Interviewer: The target is nicotinamide-nucleotide amidase from Weissella soli.

Target sequence: MATVSEVGELLIQKQQTITSAESLTAGLFASTLAEVSGISAALKGAFVTYSPEMKEALIGVPHILIQRHGVVSAQVAEAMARGAKYQTKADWAVSFTGVAGPDELEGQPAGTVFIAIIDDHDEVHIAQGHFAGNRQVVRQQSVQQALDELTNLLSKN

Starting minibinder: GIDVYVVVLRDEDGKPPAIVLFFNDEGEPFDESILNEEPFTQNDVELYRLNAKEALKLLEKLIEER

Predicted structure:
């Protein structure tokens, strides 16, 4: 499993920047990354949007995607990451949307999470997690999966 | 260290907030003029200057309002 220090150090070494657009994770990804020494050079802010209206207004998620697919979807996850990348001009963006629980959302059970990463070449990488456990565990596992995928992508250079 | 600026945006009572995070080196001034632009001008805005641990605790508290 990747550590947040590994991700942060890789970004700093590469002189690359990252932002996030978070729903269910409530800023946990950004806050975890914020503890890395020297990270201010790399971390280009973060957006936490719980309501569909604020996903649209704050980070430009198209209304039609939310209507067609719901917020718990690969399409909205991708739009969230692209919106955050556009707003901050970061090299990388990561998004999280899903169901922390205990109740379902949009017919999706608790623990259903979509993660999108837009890399430094503007290519999208989407993962879907199905995490067991309470809300805190779901949020922590979502962040961990993003860290693992980021380490893999950042290490290929 | 790092200073975390937590900007909480609310449009109606009882609805979940939106949050924008800004990250500065500790002691560096925060340019509050960004709050004079949309969407900040169209919402009730609260600004907190916190360290990373305090910011996480606040964010966890705010999610419980859902």
């Amino acid at each position: 499993m990747a550590t947040v220090s590994e991700v942060g150090e890789l970004l700093i070494q590469k002189q690359q920047t990252i932002t996030s657009a978070e729903s269910l994770t409530a800023g946990l990804f950004a806050s975890t990354l914020a503890e890395v020494s020297g990270i201010s050079a790399a971390l280009k802010g973060a957006f936490v949007t719980y309501s569909p209206e604020m996903k649209e207004a704050l980070i430009g998620v198209p209304h039609i995607l939310i209507q067609r697919h719901g917020v718990v979807s690969a399409q909205v996850a991708e739009a969230m990451a692209r919106g955050a990348k556009y707003q901050t001009k970061a090299d990388w963006a990561v998004s999280f949307t899903g169901v922390a629980g205990p109740d379902e959302l949009e017919g999706q059970p608790a623990g259903t999470v979509f993660i999108a990463i837009i890399d430094d070449h503007d290519e999208v990488h989407i993962a879907q997690g199905h995490f067991a456990g309470n809300r805190q565990v779901v949020r922590q596992q979502s962040v961990q999966q993003a860290l693992d995928e980021l380490t893999n992508l950042l290490s290929k250079n | 260290g790092i200073d975390v600026y937590v900007v909480v945006l609310r449009d109606e009572d009882g609805k979940p907030p939106a949050i924008v995070l800004f990250f500065n080196d500790e002691g560096e001034p925060f340019d509050e003029s960004i709050l004079n632009e949309e969407p900040f001008t169209q919402n009730d805005v609260e600004l907190y200057r916190l360290n990373a641990k305090e910011a996480l605790k606040l964010l966890e508290k705010l999610i419980e309002e859902r």

Designer: All structures and outcomes here are computed predictions, not measurements.

Interviewer: Binder A18, in strand 2, rests against target M54. What does A18P do to the strength of the complex?

Designer: It is predicted to weaken it, so the starting design remains the baseline. The variant cannot be placed reliably on the target. Proline may distort the strand just where binder I19 forms a backbone hydrogen bond with target V48.

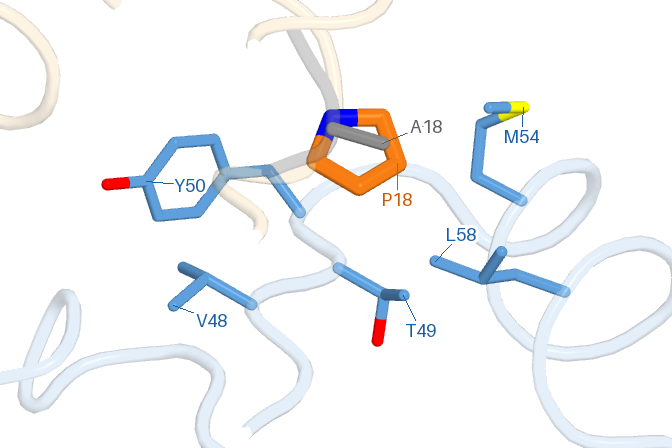
A18P laid onto the earlier design's pose, with the old side chain gray, the new one orange, and target V48, T49, Y50, M54 and L58 blue. The close-ups each come from a single predicted structure, whose polar contacts are dashed; a bond that most other predictions lack is treated as absent in the text.

Interviewer: Binder N24, also in strand 2, only grazes target S40. Does N24L disrupt the association?

Designer: No, the prediction favors association, and N24L joins the baseline. Leucine also just grazes S40, so the contacts don't explain the gain. It suits strands better than asparagine does and may steady the binder's own fold.

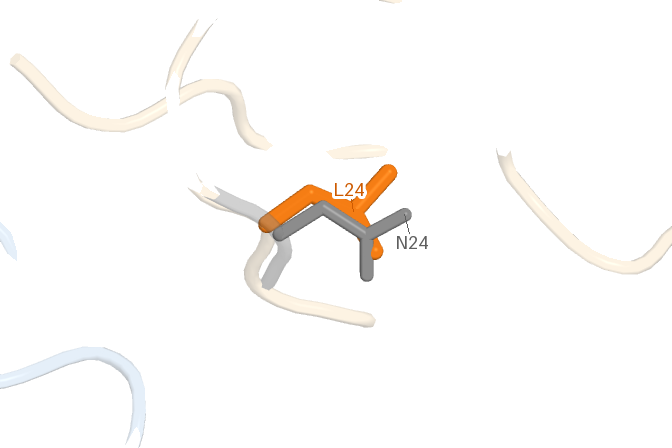
N24L, with no target residue close enough to be drawn.

Interviewer: R66, at the binder's C-terminus, has no consistent target contact in this baseline. Is the R66V variant worse at binding?

Designer: No, it is predicted to be far better, and it is carried forward. Valine packs against target Y50, while binder I19 loses its contact with that tyrosine and binder E64 loses a salt bridge to target R139. A compact nonpolar group against the aromatic ring plausibly outweighs those losses.

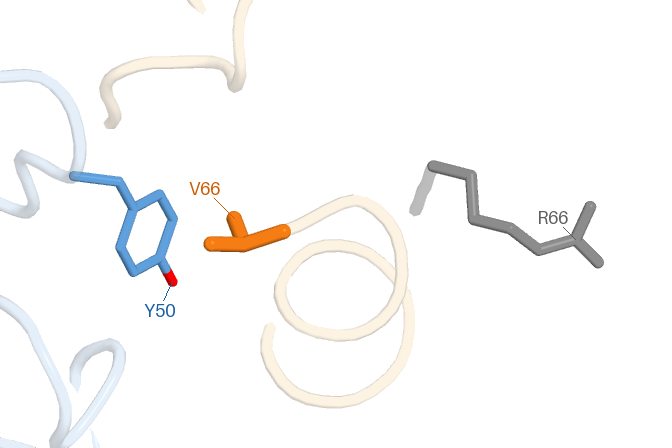
R66V beside target Y50, with the old binder laid onto the new pose.

Interviewer: Binder L56, in helix 2, lies against target L28 and S31. Is L56Q worth synthesizing for tighter binding?

Designer: Probably not; predicted binding looks unchanged, and the baseline stays. Glutamine keeps both contacts and hydrogen-bonds to S31, while binder F23 picks up target A46. The new bond may only repay the cost of taking a polar group out of water.

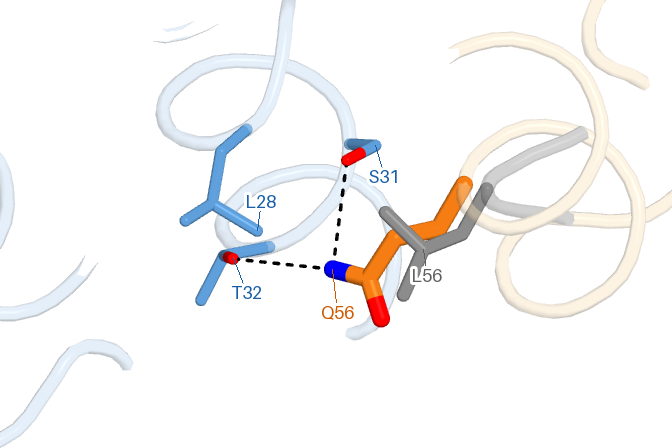
L56Q with target L28, S31 and T32.

Interviewer: Binder K15, in a loop, forms a salt bridge with target E53. What is the expected effect of K15H?

Designer: Essentially none is expected, so lysine stays. Histidine touches E53 without the salt bridge, and binder P16 and I19 gain contacts with target S51 and Y50, respectively. Either the charge pair contributes little or the added packing compensates.

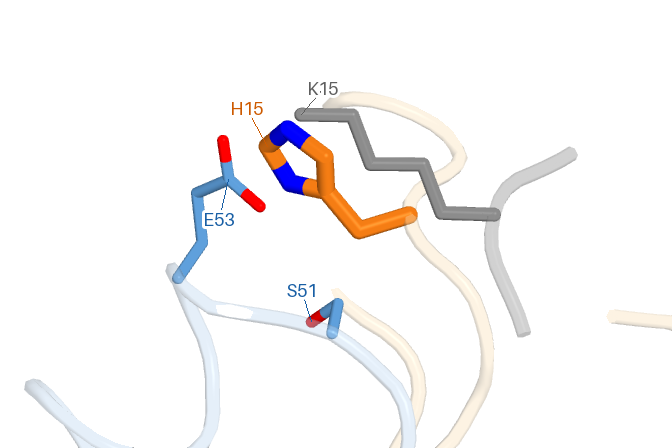
K15H with target S51 and E53.

Interviewer: Binder L9, in strand 1, makes only glancing contact with target M54. What does L9K do to the strength of the complex?

Designer: It weakens it greatly in the prediction, and leucine is retained. Lysine still brushes M54, and binder F40 gains contact with target L58, neither of which explains the drop. Leucine may support nonpolar packing within the binder, where a charge would be costly.

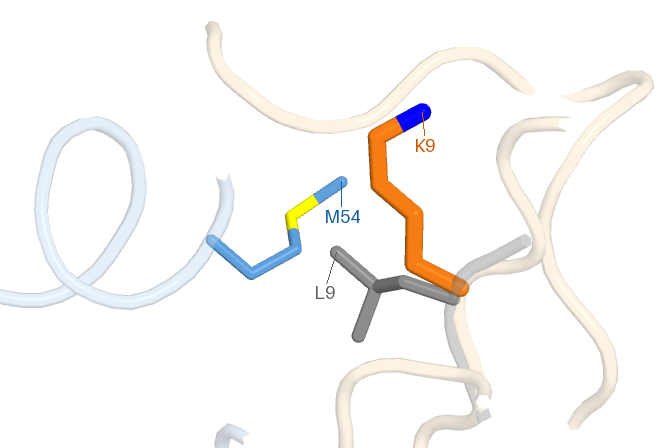
L9K with target M54.

Interviewer: Binder I19, in strand 2, packs against target V48 and shares a backbone hydrogen bond with it. Does I19N disrupt the association?

Designer: Yes, severe disruption is predicted, so it is not kept. No dependable bound arrangement emerges. Asparagine could make the same backbone bond in principle, so the likely losses are isoleucine's nonpolar surface and its preference for a strand.

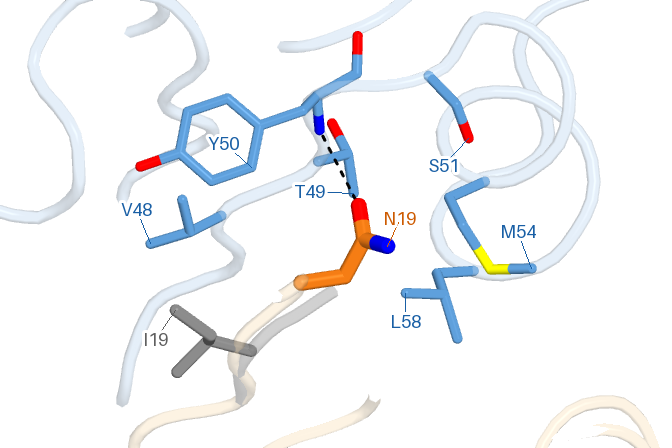
I19N with target V48, T49, Y50, S51, M54 and L58.

Interviewer: Binder I63, in helix 2, contacts target A26 and Y50. Is the I63R variant worse at binding than the baseline?

Designer: Yes, it is predicted to be worse, and isoleucine stays. Arginine keeps A26 but leaves Y50 and lies against target R139. Repulsion between the two positive charges probably contributes.

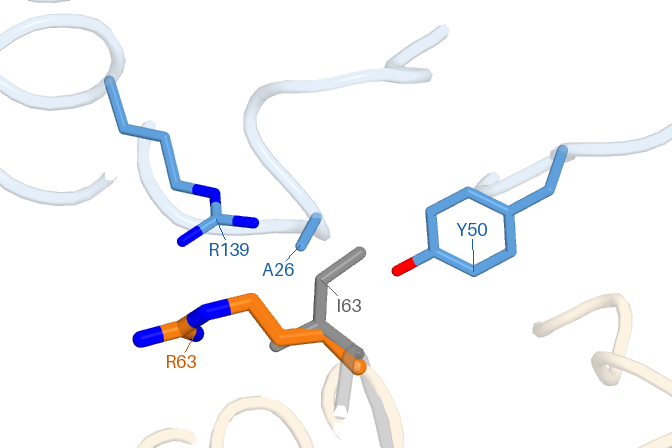
I63R with target A26, Y50 and R139.

Interviewer: Binder I2, in strand 1, sits against target S40. Is I2V worth making if I want tighter binding?

Designer: No, it is expected to bind worse, so the baseline holds. Valine contacts target A34 instead of S40. Both side chains are branched and suit strands, which suggests that isoleucine's extra carbon provides useful reach or filling.

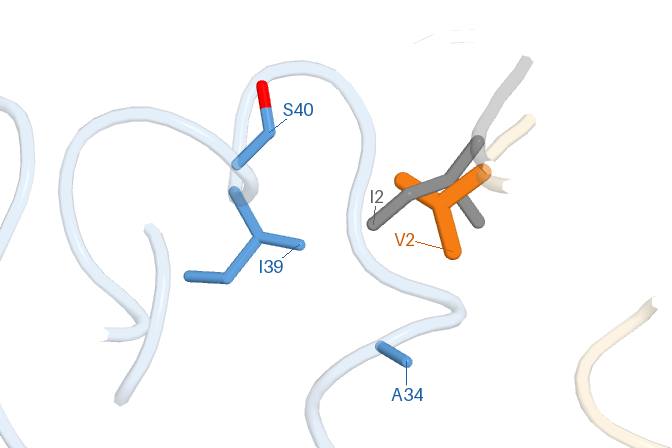
I2V with target A34, I39 and S40.

Interviewer: Binder L59, in helix 2, lies over target G27. What effect on binding should I expect from L59Y?

Designer: It is expected to diminish binding sharply and is set aside. Tyrosine touches target A26 as well as G27. Because glycine has no side chain, the helix meets the target's backbone here, and a bulky ring may prevent it from seating closely.

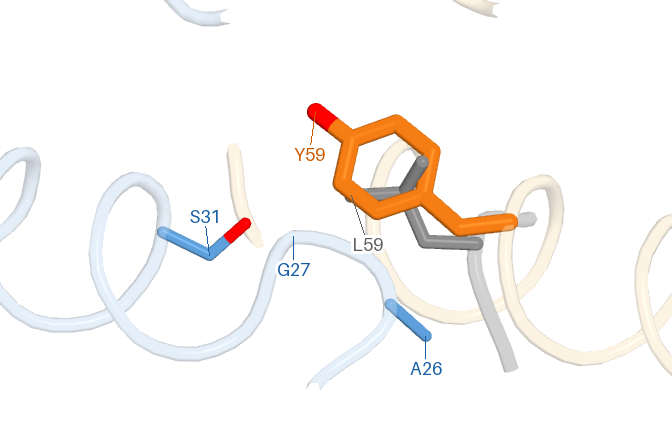
L59Y with target A26, G27 and S31.

Interviewer: Back at binder A18, which contacts target M54, what does A18V do to the strength of the complex?

Designer: The modelled complex is much weaker, so alanine stays. The variant's placement is too uncertain to read contacts from. Valine normally suits strands, so this result and the proline one together suggest there is little room for more than a methyl group.

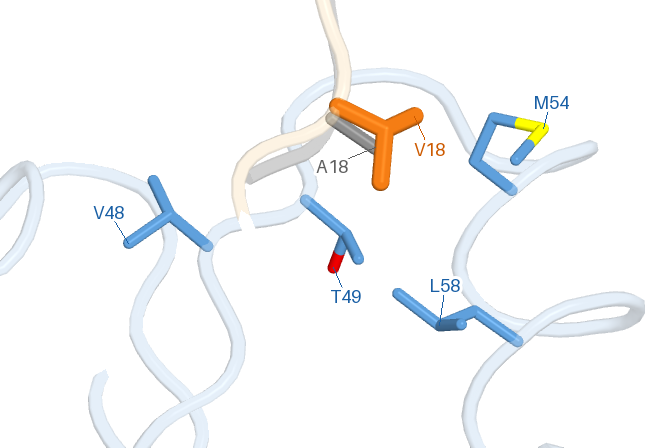
A18V with target V48, T49, M54 and L58.

Interviewer: Binder L56 still rests on L28 and S31 of a target helix. Does L56K disrupt the association?

Designer: No, association is predicted to improve, and L56K enters the baseline. Lysine keeps both contacts and adds a salt bridge to target E35. Its hydrocarbon stem can pack much as leucine does, while its tip offers a charge that glutamine lacks, which may explain their different outcomes.

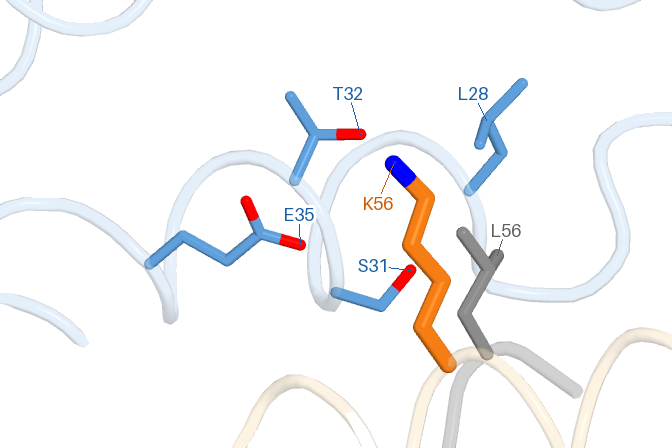
L56K with target L28, S31, T32 and E35.

Interviewer: Binder L9 still only skims target M54. Is the L9N variant a worse binder than the baseline?

Designer: Yes, far worse by prediction, and it is dropped. Asparagine makes no lasting target contact. With both a charged and a neutral polar replacement faring badly, the position probably needs a nonpolar side chain, perhaps to hold the binder in shape.

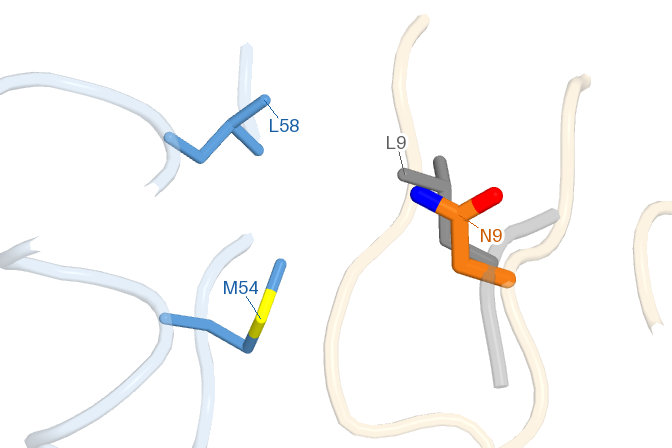
L9N with target M54 and L58.

Interviewer: Binder D11, in a loop, touches target M54. Is D11G worth synthesizing for tighter binding?

Designer: Probably not; computed binding is about the same, so aspartate remains. Glycine has no persistent contact with the target, which suggests that this particular touch on M54 adds little.

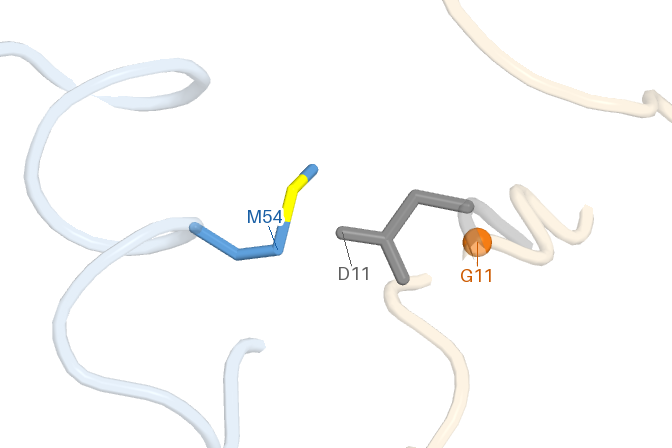
D11G with target M54.

Interviewer: Binder L21, in strand 2, packs against target A46, and their backbones are hydrogen-bonded. What is the expected effect of L21F?

Designer: A large loss of binding is expected, so leucine stays. Phenylalanine keeps both interactions and also reaches target G27 and V48. Touching more residues need not mean a better fit: the ring may crowd the space where the binder's strand and helix meet the target.

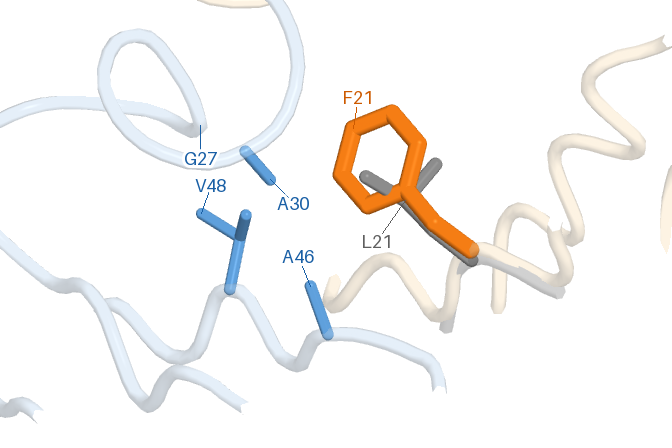
L21F with target G27, A30, A46 and V48.

Interviewer: Binder P16, in the loop before strand 2, leans on target Y50. What does P16L do to the strength of the complex?

Designer: It is predicted to strengthen it, and the variant becomes the baseline. Leucine keeps the Y50 contact, while binder P17 gains backbone hydrogen bonds with target Y50 and S51 and packs against M54. The salt bridge from binder K56 to target E35 is lost. Removing proline's constraint may let the loop settle and extend the backbone pairing.

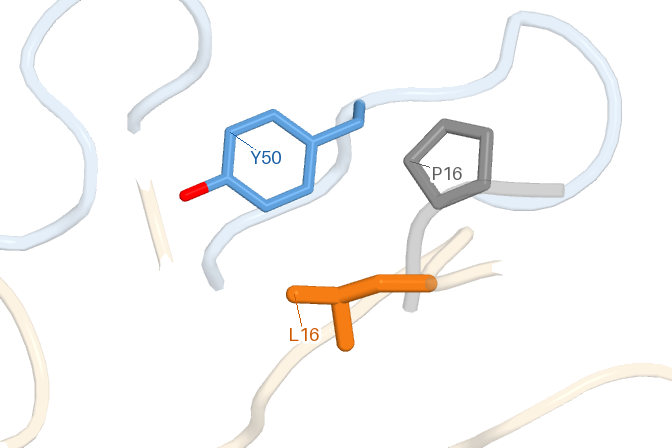
P16L with target Y50.

Interviewer: Binder D25, in strand 2, hydrogen-bonds to target S40. Does D25G disrupt the association?

Designer: No, predicted association is essentially unaffected, and the baseline is unchanged. Glycine loses the bond and only brushes S40. Water may compete well for that bond, leaving it little net value.

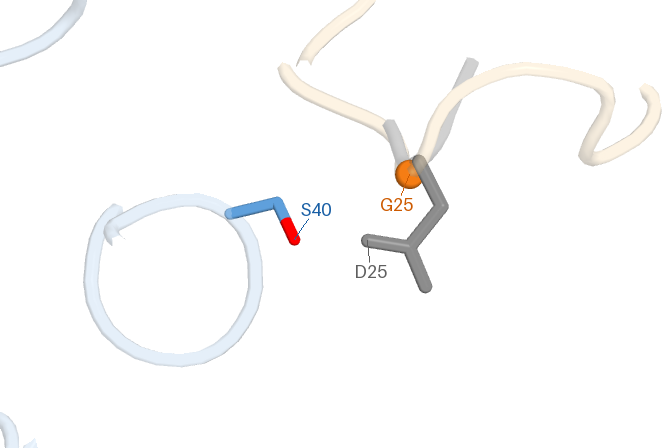
D25G with target S40.

Interviewer: Binder V66 sits against target Y50. Is the V66M variant worse at binding than the baseline?

Designer: Yes, it is modelled as worse, so valine is kept. Methionine also contacts Y50, so the contacts alone don't separate them. Its longer, more flexible chain may cost more to hold still against the ring.

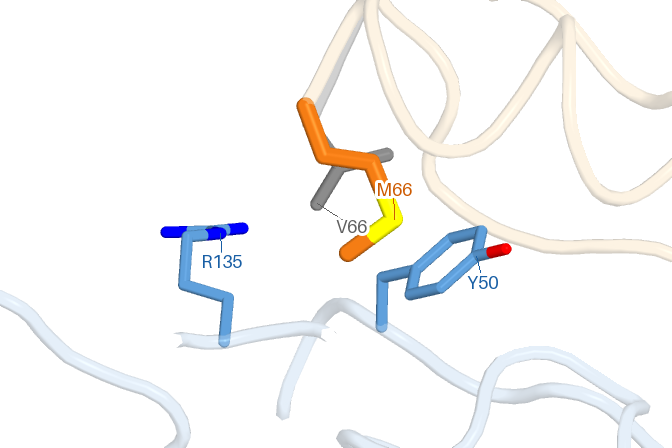
V66M with target Y50 and R135.

Interviewer: Binder P39, in a loop, nestles against M54, A57 and L58 of a target helix. Is P39Y worth synthesizing for tighter binding?

Designer: No, it is predicted to bind worse, and proline stays. Tyrosine retains only L58, although binder E64 gains a salt bridge to target R135. Proline's compact ring probably fits this surface better and may also shape the loop.

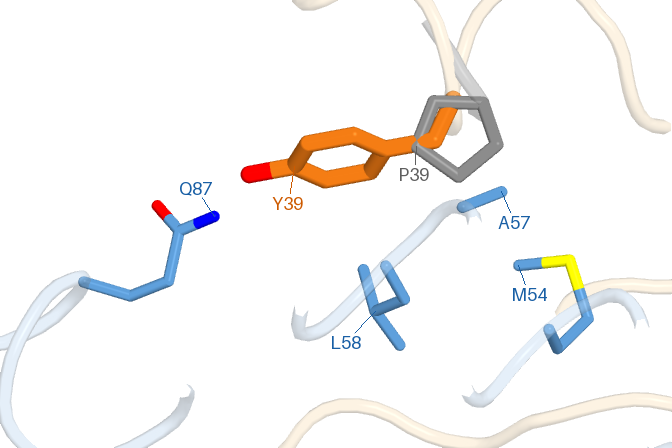
P39Y with target M54, A57, L58 and Q87.

Interviewer: Which variant ranks best overall?

Designer: The one combining N24L, R66V, L56K and P16L. It is predicted to bind far better than the starting design, and its interface is modelled with confidence.

Its sequence: GIDVYVVVLRDEDGKLPAIVLFFLDEGEPFDESILNEEPFTQNDVELYRLNAKEAKKLLEKLIEEV

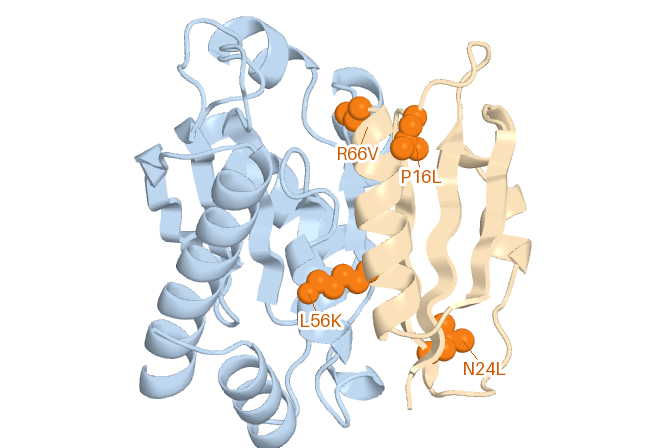
The whole final complex, with the target pale blue, the binder pale orange and the side chains that differ from the start as orange spheres.

Interviewer: What does this target want from a binder?

Designer: The predictions favor a binder strand paired with the target's own. Binder I19 and L21 make backbone hydrogen bonds to target V48 and A46, and binder P17 extends the pairing to target Y50 and S51 when position 16 is leucine. Along the strand, they favor nonpolar side chains of particular sizes: alanine at 18, isoleucine at 19 and leucine at 21. Binder V20 covers target F47 and L58, and binder F23 meets target A30, A34, L43 and G45, though no variant tests either.

Around the strand, the preferred packing puts binder I2 on target S40, binder P39 on the target's M54 helix, binder L59 on target G27, binder I63 on target A26 and R139, and binder V66 on target Y50. Lysine is favored at binder position 56, although in the final model it touches target S31 and hydrogen-bonds to T32, with no bridge to E35. Leucine is also preferred at binder positions 9 and 24, despite little target contact. The charged binder residues D11, K15 and D25 each tolerate the substitution tried.

The predictions argue against larger side chains at binder position 18, aromatic rings at 21, 39 and 59, polar replacements at 9 and 19, a shorter side chain at 2, a long flexible one at 66, and a positive charge at 63 beside target R139.